Nanobody designs against a Burkholderia AlpA family regulator

The target was an AlpA family transcriptional regulator from the Burkholderia cepacia complex, or possibly one domain of it: MKMLSSAQVRAKLGGVSKTCLYDYVKRRGFPGPVKLFETRSVWIESEVDAWLEARIAEHRAATAAGEVPFSVKRSQRALAAQHAEA

The starting nanobody, numbered sequentially along the chain, was: QVQLVESGGGLVQAGDSLRLSCAASGRTASINAMAWFRQAPGKEREFVAAIYRFGSNTYYADSVRGRFTISKDNAKNTVNLRMNSLKSEDTAIYYCAALLLTTYGDVDDENEYAYWGQGTQVTVSS

The predicted pose of the binder on its target:
Amino acid sequence: MKMLSSAQVRAKLGGVSKTCLYDYVKRRGFPGPVKLFETRSVWIESEVDAWLEARIAEHRAATAAGEVPFSVKRSQRALAAQHAEA
Amino acid sequence: QVQLVESGGGLVQAGDSLRLSCAASGRTASINAMAWFRQAPGKEREFVAAIYRFGSNTYYADSVRGRFTISKDNAKNTVNLRMNSLKSEDTAIYYCAALLLTTYGDVDDENEYAYWGQGTQVTVSS
Repeated sequence: MKMLSSAQVRAKLGGVSKTCLYDYVKRRGFPGPVKLFETRSVWIESEVDAWLEARIAEHRAATAAGEVPFSVKRSQRALAAQHAEA
Repeated sequence: QVQLVESGGGLVQAGDSLRLSCAASGRTASINAMAWFRQAPGKEREFVAAIYRFGSNTYYADSVRGRFTISKDNAKNTVNLRMNSLKSEDTAIYYCAALLLTTYGDVDDENEYAYWGQGTQVTVSS
């Protein structure tokens, strides 16, 4: 089991900011850190890799089908509510 | 696509415990999170708990924190909700829901969930 620091995780994600990393945890289901000690938060590399692999696989499947991966669906709420009544 | 089947509902007394299960089948590789929502008669559906597929991130509504525990078995594509110290206000239809990897949004927002089970009734008598 390999553990990553915040800096290593951000580098693995392509150099994202600390704010972006925590947004990924909060809103995209990115695995959260583990506290091994009072002051040290670490990430488990296998969990990070699994998340990346799943998202890459979904992107590749969409591209092969001629679709553009959808990143934000704010308007889906109104459509889903309307279809749920039908 | 994804099918969700809830089980474990029933009639219990206040203070009892109950365990709900939700089994996912179909295109489960597309799932990013599974959650429980509930709807009491005459009320809006409300968020109960969610767990993400990757890591161990869990989220709870304030009304159930400390009493309910969500857990997962990724090998079986199941999510469980253990409900302890049940109260009459926990009486509702409990729905399992799945959030897709392609969704960007808050885990407690029911409008972000693409797939829903048919629900299982939990009734808590005093």

All structures and effects described here were predicted by computation and judged at the binding interface, and none was measured.

The first design combined p.Tyr52Asn, p.Asn57Gln and p.Leu99Arg, and was predicted to destabilize the complex greatly relative to the starting nanobody. In CDR2, Tyr52 had rested against target Gly29, while Asn57 had hydrogen-bonded to the backbone of target Phe30 and Gly32. Leu99, in CDR3, had no consistent contact. The variant could not be placed reliably on the target, and the edits could not be told apart.

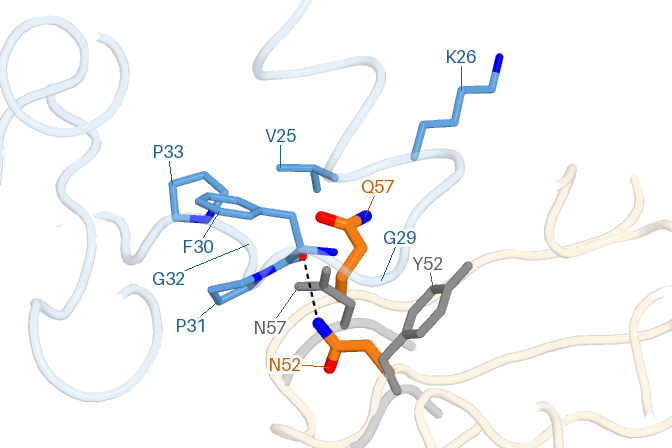
Edits p.Tyr52Asn and p.Asn57Gln near target Gly29, Phe30 and Gly32, with old side chains gray, new ones orange and target residues blue. Only one of the repeated predictions is pictured each time, with dashes for its possible hydrogen bonds; a bond that most other predictions lack is treated as absent in the text.

Together, p.Phe54Tyr, p.Gly55Lys and p.Asn57Thr were also predicted to be strongly destabilizing. Phe54 of CDR2 had lain against Ala50, Trp51 and Ala54, a nonpolar patch on a target helix, and neighboring Gly55 had grazed target Pro31 and Glu47. No dependable pose emerged. The added hydroxyl, the long lysine or the loss of the Asn57 amide could each have been responsible.

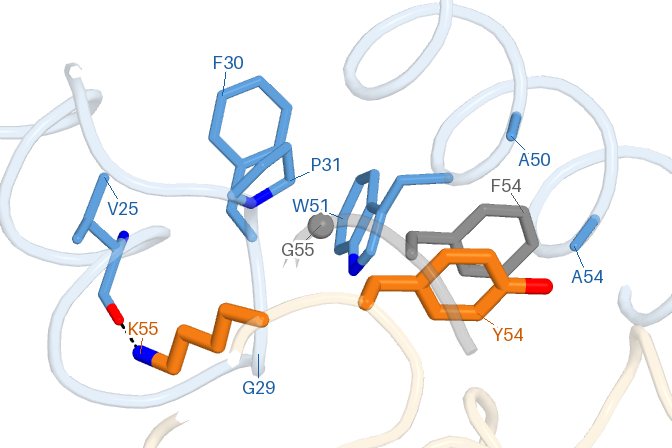
Edits p.Phe54Tyr and p.Gly55Lys near target Pro31, Ala50, Trp51 and Ala54.

On its own, p.Gly55Leu was predicted to destabilize the complex severely, leaving the binding mode uncertain. Glycine's light contact with target Pro31 and Glu47 may have meant that there was little room for a side chain, or the CDR2 turn may have needed its backbone freedom.

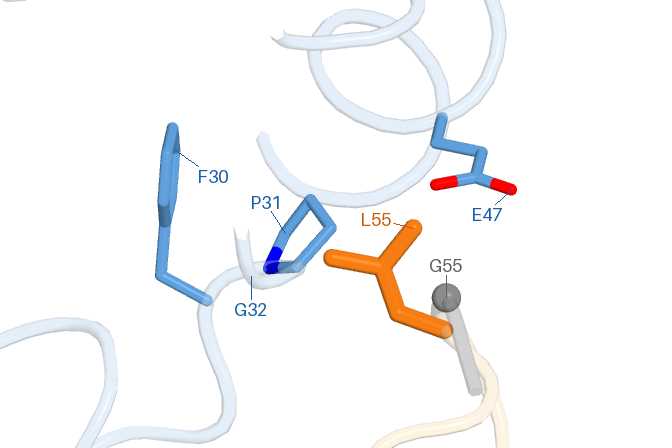
Edit p.Gly55Leu laid onto the earlier design's pose, near target Pro31 and Glu47.

The single edit p.Phe54Ile was predicted to destabilize the complex, and gave no trustworthy pose. Isoleucine kept the position hydrophobic, so that property alone seemed insufficient. A flat phenyl ring probably covered target Ala50, Trp51 and Ala54 better than a short, branched chain could.

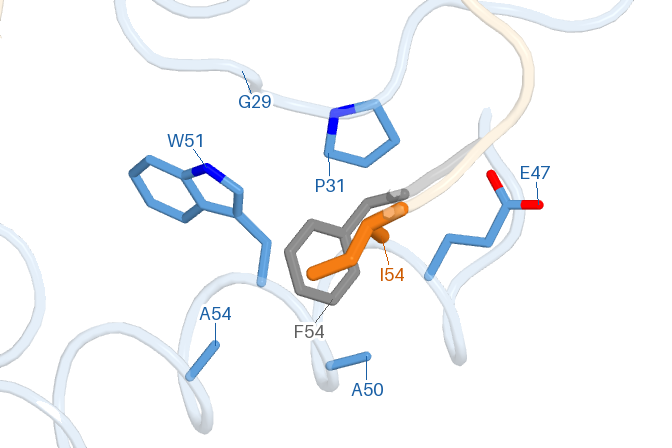
Edit p.Phe54Ile beside target Ala50, Trp51 and Ala54.

Pairing p.Ser30Asn with p.Gly55Tyr brought a large predicted destabilization. Ser30 in the binder's CDR1 had only brushed target Glu58. The variant's placement was unresolved, but the leucine result made bulk at position 55 the likelier cause.

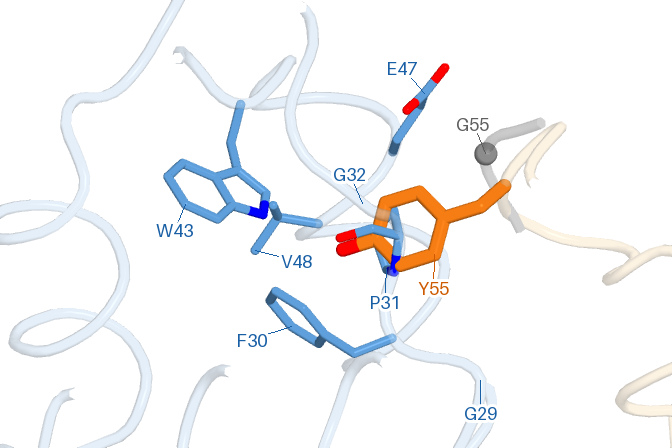
Edit p.Gly55Tyr laid onto the earlier design's pose, near target Pro31, Gly32 and Glu47.

A design with p.Tyr52Asn and p.Leu99Arg was predicted to destabilize the complex sharply, again without a credible pose. Asn57 was intact this time, so its replacement was not needed for the loss in the first design. Suspicion fell on removing the ring that lay against target Gly29, although the arginine could not be excluded.

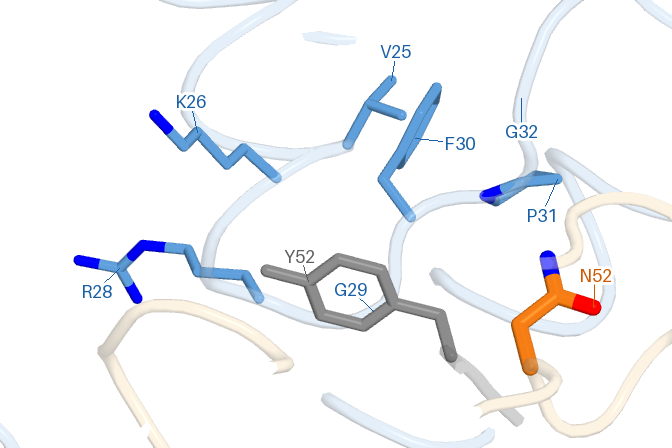
Edit p.Tyr52Asn beside the target stretch from Val25 to Gly32.

The combination of p.Phe54Tyr, p.Gly55Ser and p.Tyr104Ala was predicted to be destabilizing. Besides altering the CDR2 turn, it removed the CDR3 ring that had leaned on target Arg28. Aromatic rings make good partners for arginine, and alanine offers little in their place, but with no reliable pose the share of each edit was unknown.

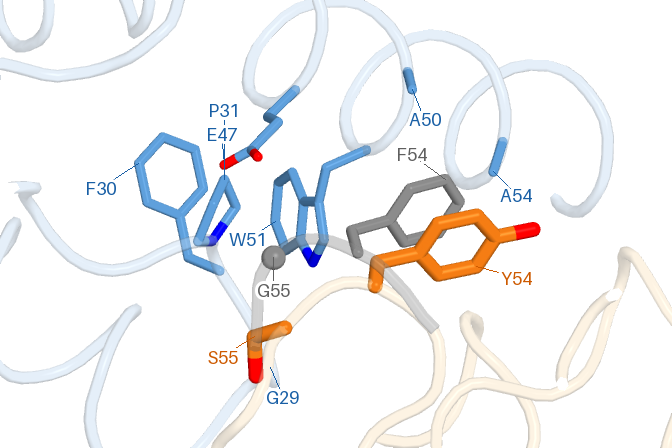
Edits p.Phe54Tyr and p.Gly55Ser near target Pro31, Glu47 and Trp51.

With p.Gly55Ser and p.Asn57Thr, the prediction was again a less stable complex, and the nanobody's position was uncertain. Even serine may have crowded the space by target Pro31, or threonine may have been too short to reach the backbone of target Phe30 and Gly32. The starting nanobody remained the running best.

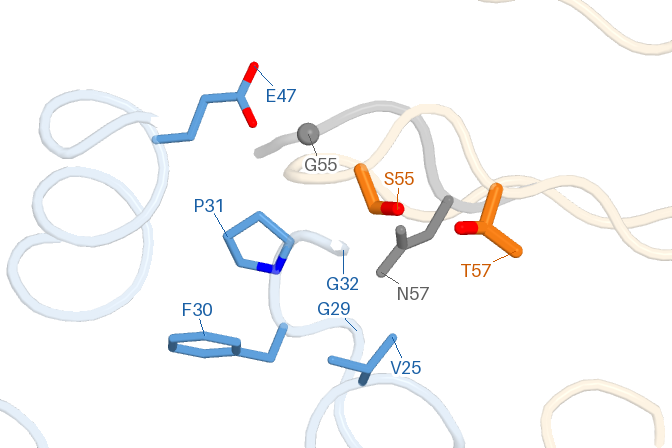
Edits p.Asn57Thr and p.Gly55Ser near target Phe30, Pro31, Gly32 and Glu47.

The CDR3 edits p.Leu99Arg, p.Thr103Val and p.Glu112Tyr were together predicted to stabilize the complex, and this design became the running best. Leu99 and Thr103 had made no persistent contacts. Now Arg99 hydrogen-bonded to the backbone of target Arg27, and Val103 skimmed target Arg27, Arg28 and Gln76. Position 112 traded a faint contact with target Lys73 for one with Gln76.

The pose also shifted. Binder Tyr52 gained a hydrogen bond to the backbone of target Lys26, Tyr104 settled against target Asp23, and Gly105 formed a backbone-to-backbone hydrogen bond with target Arg27. Carbonyls at the end of a helix are often free to accept such bonds, which may explain why a basic side chain suited this basic stretch. No single edit could be credited.

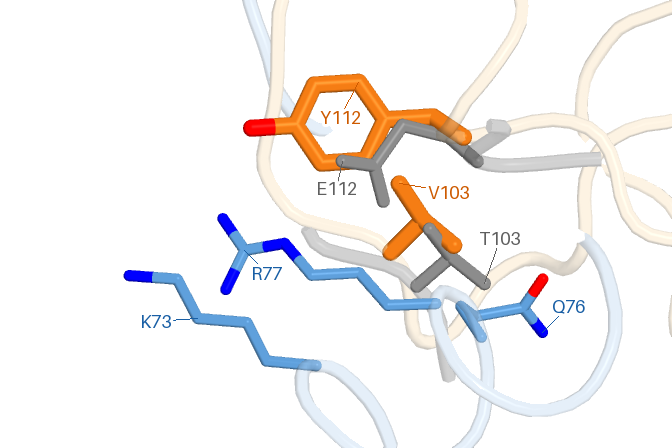
Edits p.Glu112Tyr and p.Thr103Val, with target Lys73, Gln76 and Arg77.

In CDR1, p.Asn32Ser was predicted to stabilize the complex further and was carried into the running best. Asn32 had hydrogen-bonded to the backbone of target Arg28, whereas serine made no lasting contact, and Arg99 lost its bond to target Arg27 as well. Tyr52, however, gained a hydrogen bond to the backbone of target Val25 and a contact with Phe30. The smaller residue may have let the tyrosine seat more closely, outweighing those losses.

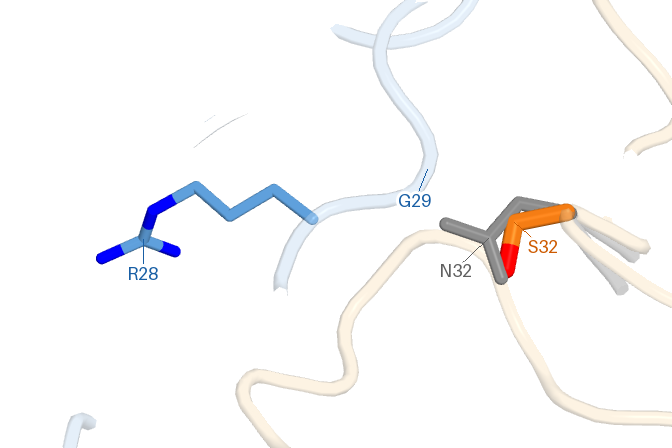
Edit p.Asn32Ser near target Arg28 and Gly29.

Introducing p.Phe54Gln, p.Val103Gln and p.Tyr115Gln was predicted to destabilize the complex heavily, and no convincing pose was found. Val103 had been only loosely engaged, and Tyr115 of CDR3 had just reached target His83. The likeliest cost was a polar amide replacing the ring on target Ala50, Trp51 and Ala54.

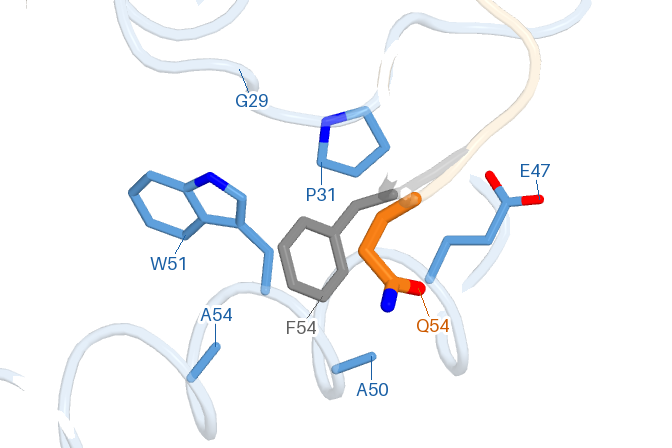
Edit p.Phe54Gln laid onto the earlier design's pose, beside target Ala50, Trp51 and Ala54.

Made alone, p.Tyr52Asn was predicted to destabilize the complex greatly, leaving it without a well-defined pose. In the running best, Tyr52 lay against target Gly29 and Phe30 and hydrogen-bonded to the backbone of Val25 and Lys26. Asparagine presumably lacked both the surface and the reach to do this. Since Arg99 had been compatible with an improved design, this edit probably also explained the earlier losses that included it.

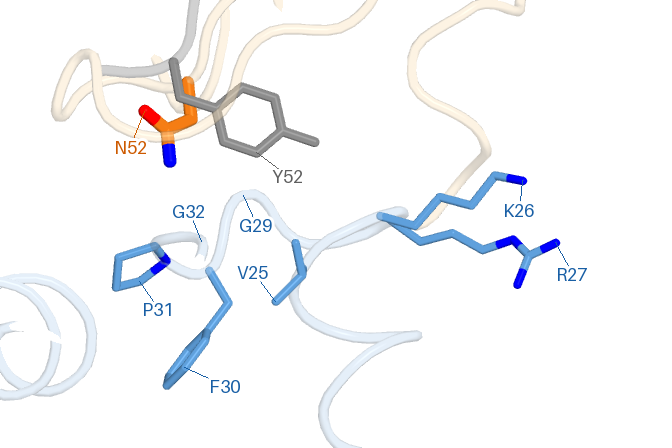
Edit p.Tyr52Asn near target Val25, Lys26, Gly29 and Phe30.

The edits p.Thr102Ser, p.Val103Gly and p.Tyr112Glu were predicted to leave stability essentially unchanged, and were not kept. Binder residue 102 lost its packing against target Phe70 and only grazed Arg55. Gly103 still brushed target Arg27 and Arg28, while Glu112 gave up the tyrosine's slight contact with Gln76. Unless opposing effects cancelled, these side chains contributed little, which pointed toward Arg99 as the source of the earlier CDR3 gain.

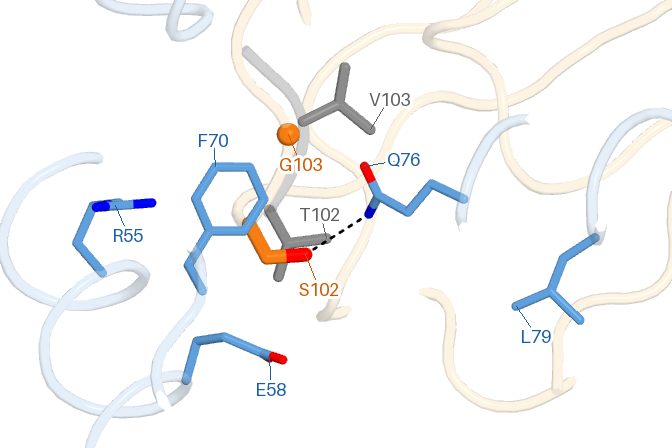
Edits p.Thr102Ser and p.Val103Gly, with target Arg55, Phe70 and Gln76.

A large destabilization was predicted for p.Leu100Gly, p.Val103Arg and p.Asn111Ser together. The old residues made only marginal contacts, Leu100 with target Leu79 and His83 and Asn111 with Gln76, and the variant had no reliable pose, so contacts did not explain the result. Glycine may have loosened CDR3, or Arg103 may have been repelled by target Arg27 and Arg28.

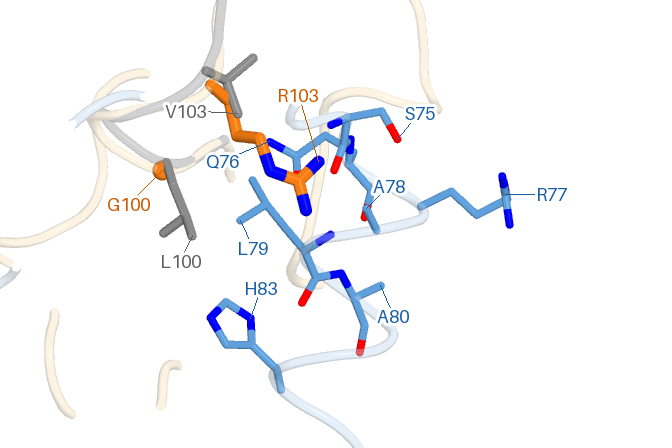
Edits p.Val103Arg and p.Leu100Gly laid onto the earlier design's pose, near target Gln76, Leu79 and His83.

The design carrying p.Tyr52Met, p.Asn57Phe and p.Leu101Glu was predicted to be strongly destabilizing and could not be positioned with confidence. Methionine lacked the Tyr52 hydroxyl, and phenylalanine could not reproduce the Asn57 hydrogen bond to the backbone of target Gly32. Leu101 in CDR3 had nestled against target Ala54 and Arg55, with its backbone hydrogen-bonded to the latter. Glutamate might have paired with that arginine, but it also put a charge on a partly nonpolar surface. Any of these changes could have mattered.

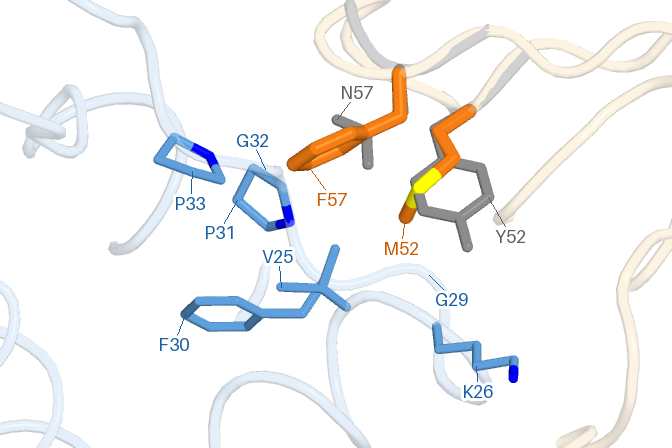
Edits p.Tyr52Met and p.Asn57Phe laid onto the earlier design's pose, near target Val25, Lys26, Gly29 and Gly32.

By itself, p.Asn111Ser was predicted to have no appreciable effect on stability, and the running best stood. Serine grazed target Gln76 much as asparagine had. The loss seen when this edit accompanied p.Leu100Gly and p.Val103Arg therefore probably came from one or both of those.

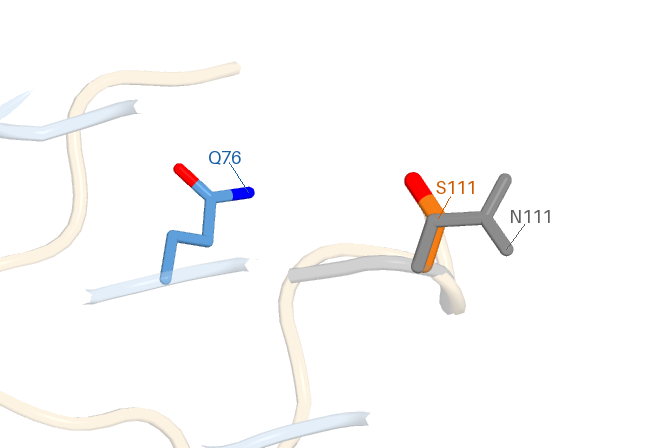
Edit p.Asn111Ser beside target Gln76.

Combining p.Thr102Ser with p.Tyr104Leu was predicted to destabilize the complex substantially. Ser102 kept the contact with target Phe70, and Leu104 still lay against target Arg27 and Arg28, but Tyr104's packing and hydrogen bond with target Asp23 were gone. Because Ser102 had already appeared in a neutral design, the loss of the tyrosine ring and hydroxyl was the more plausible cause.

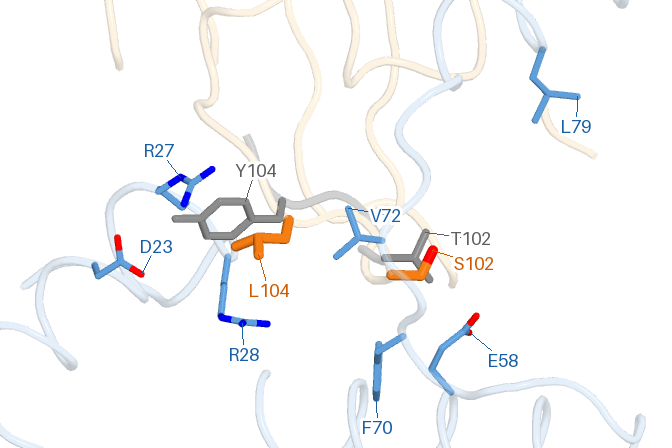
Edits p.Tyr104Leu and p.Thr102Ser, with target Asp23, Arg27, Arg28 and Phe70.

For p.Tyr52Met with p.Phe54Trp, a large destabilization was predicted, along with a shifted pose. Trp54 retained the contacts with target Ala50, Trp51 and Ala54 and added Pro31. Met52 kept only target Gly29, losing Phe30 and the hydrogen bonds to the backbone of Val25 and Lys26. The larger ring apparently could not make up for the missing tyrosine, and may itself have displaced the loop.

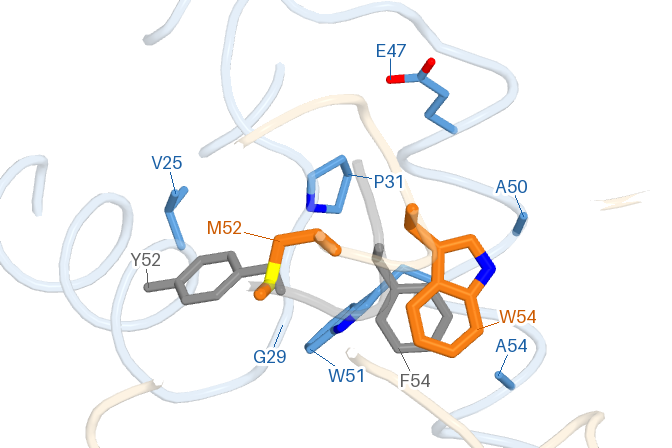
Edits p.Phe54Trp and p.Tyr52Met, with target Val25, Gly29, Pro31 and Trp51.

The pair p.Arg99Lys and p.Tyr113Ile in CDR3 was predicted to stabilize the complex and became the running best. Arg99 had been left only skimming target Arg27, Arg28 and Gly29, whereas Lys99 restored the hydrogen bond to the Arg27 backbone. Ile113 dropped the tyrosine's faint contact with target Gln76. As the pose shifted, binder Asp106 gained a salt bridge to target Lys26 and Thr102 left target Phe70. Lysine's compact ammonium group may have fitted the helix end better, although neither edit was tried alone.

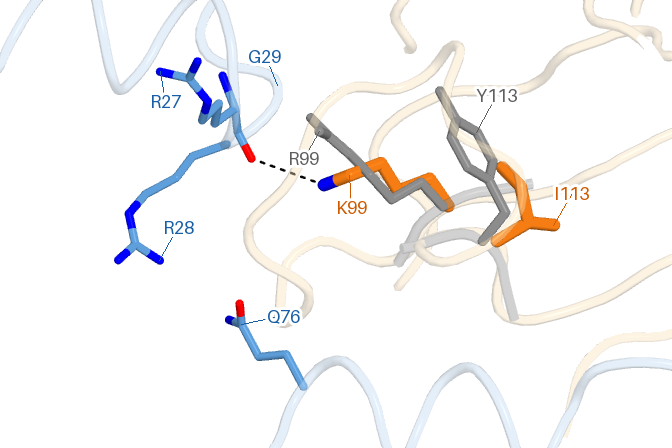
Edits p.Arg99Lys and p.Tyr113Ile, with target Arg27, Arg28, Gly29 and Gln76.

This was the best design overall. It carried p.Asn32Ser, p.Leu99Lys, p.Thr103Val, p.Glu112Tyr and p.Tyr113Ile, had a confidently modelled interface, and was predicted to form a much more stable complex than the starting nanobody.

Its sequence was: QVQLVESGGGLVQAGDSLRLSCAASGRTASISAMAWFRQAPGKEREFVAAIYRFGSNTYYADSVRGRFTISKDNAKNTVNLRMNSLKSEDTAIYYCAAKLLTVYGDVDDENYIAYWGQGTQVTVSS

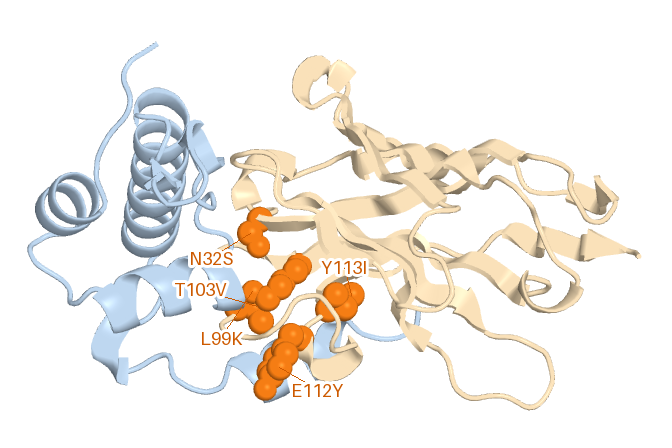
The whole final complex, with the target pale blue, the binder pale orange and the side chains that differ from the start as orange spheres.

Overall, the predictions favored a binder that engaged the exposed backbone of target Val25 to Gly32 and covered the nonpolar patch around Trp51. In CDR2, that meant tyrosine at 52 for both packing and hydrogen bonding, phenylalanine at 54 and glycine at 55. The amide of Asn57 bonded to target Gly32, though it was never changed alone. In CDR3, they favored a long hydrogen-bond donor at 99, with lysine in the best design, and tyrosine at 104 against target Asp23, Arg27 and Arg28. Binder Leu101 extended the hydrophobic cover, Gly105 paired with the target backbone, and Asp106 formed salt bridges with target Lys26 and Arg27. In CDR1, the small Ser32 was preferred, and the binder's own Arg27 paired with target Glu58.

Binder positions 102, 103, 111 and 112 appeared to tolerate some variation. The predictions argued against bulk at 55, non-aromatic residues at 52, 54 or 104 and, less certainly, glycine at 100 or arginine at 103.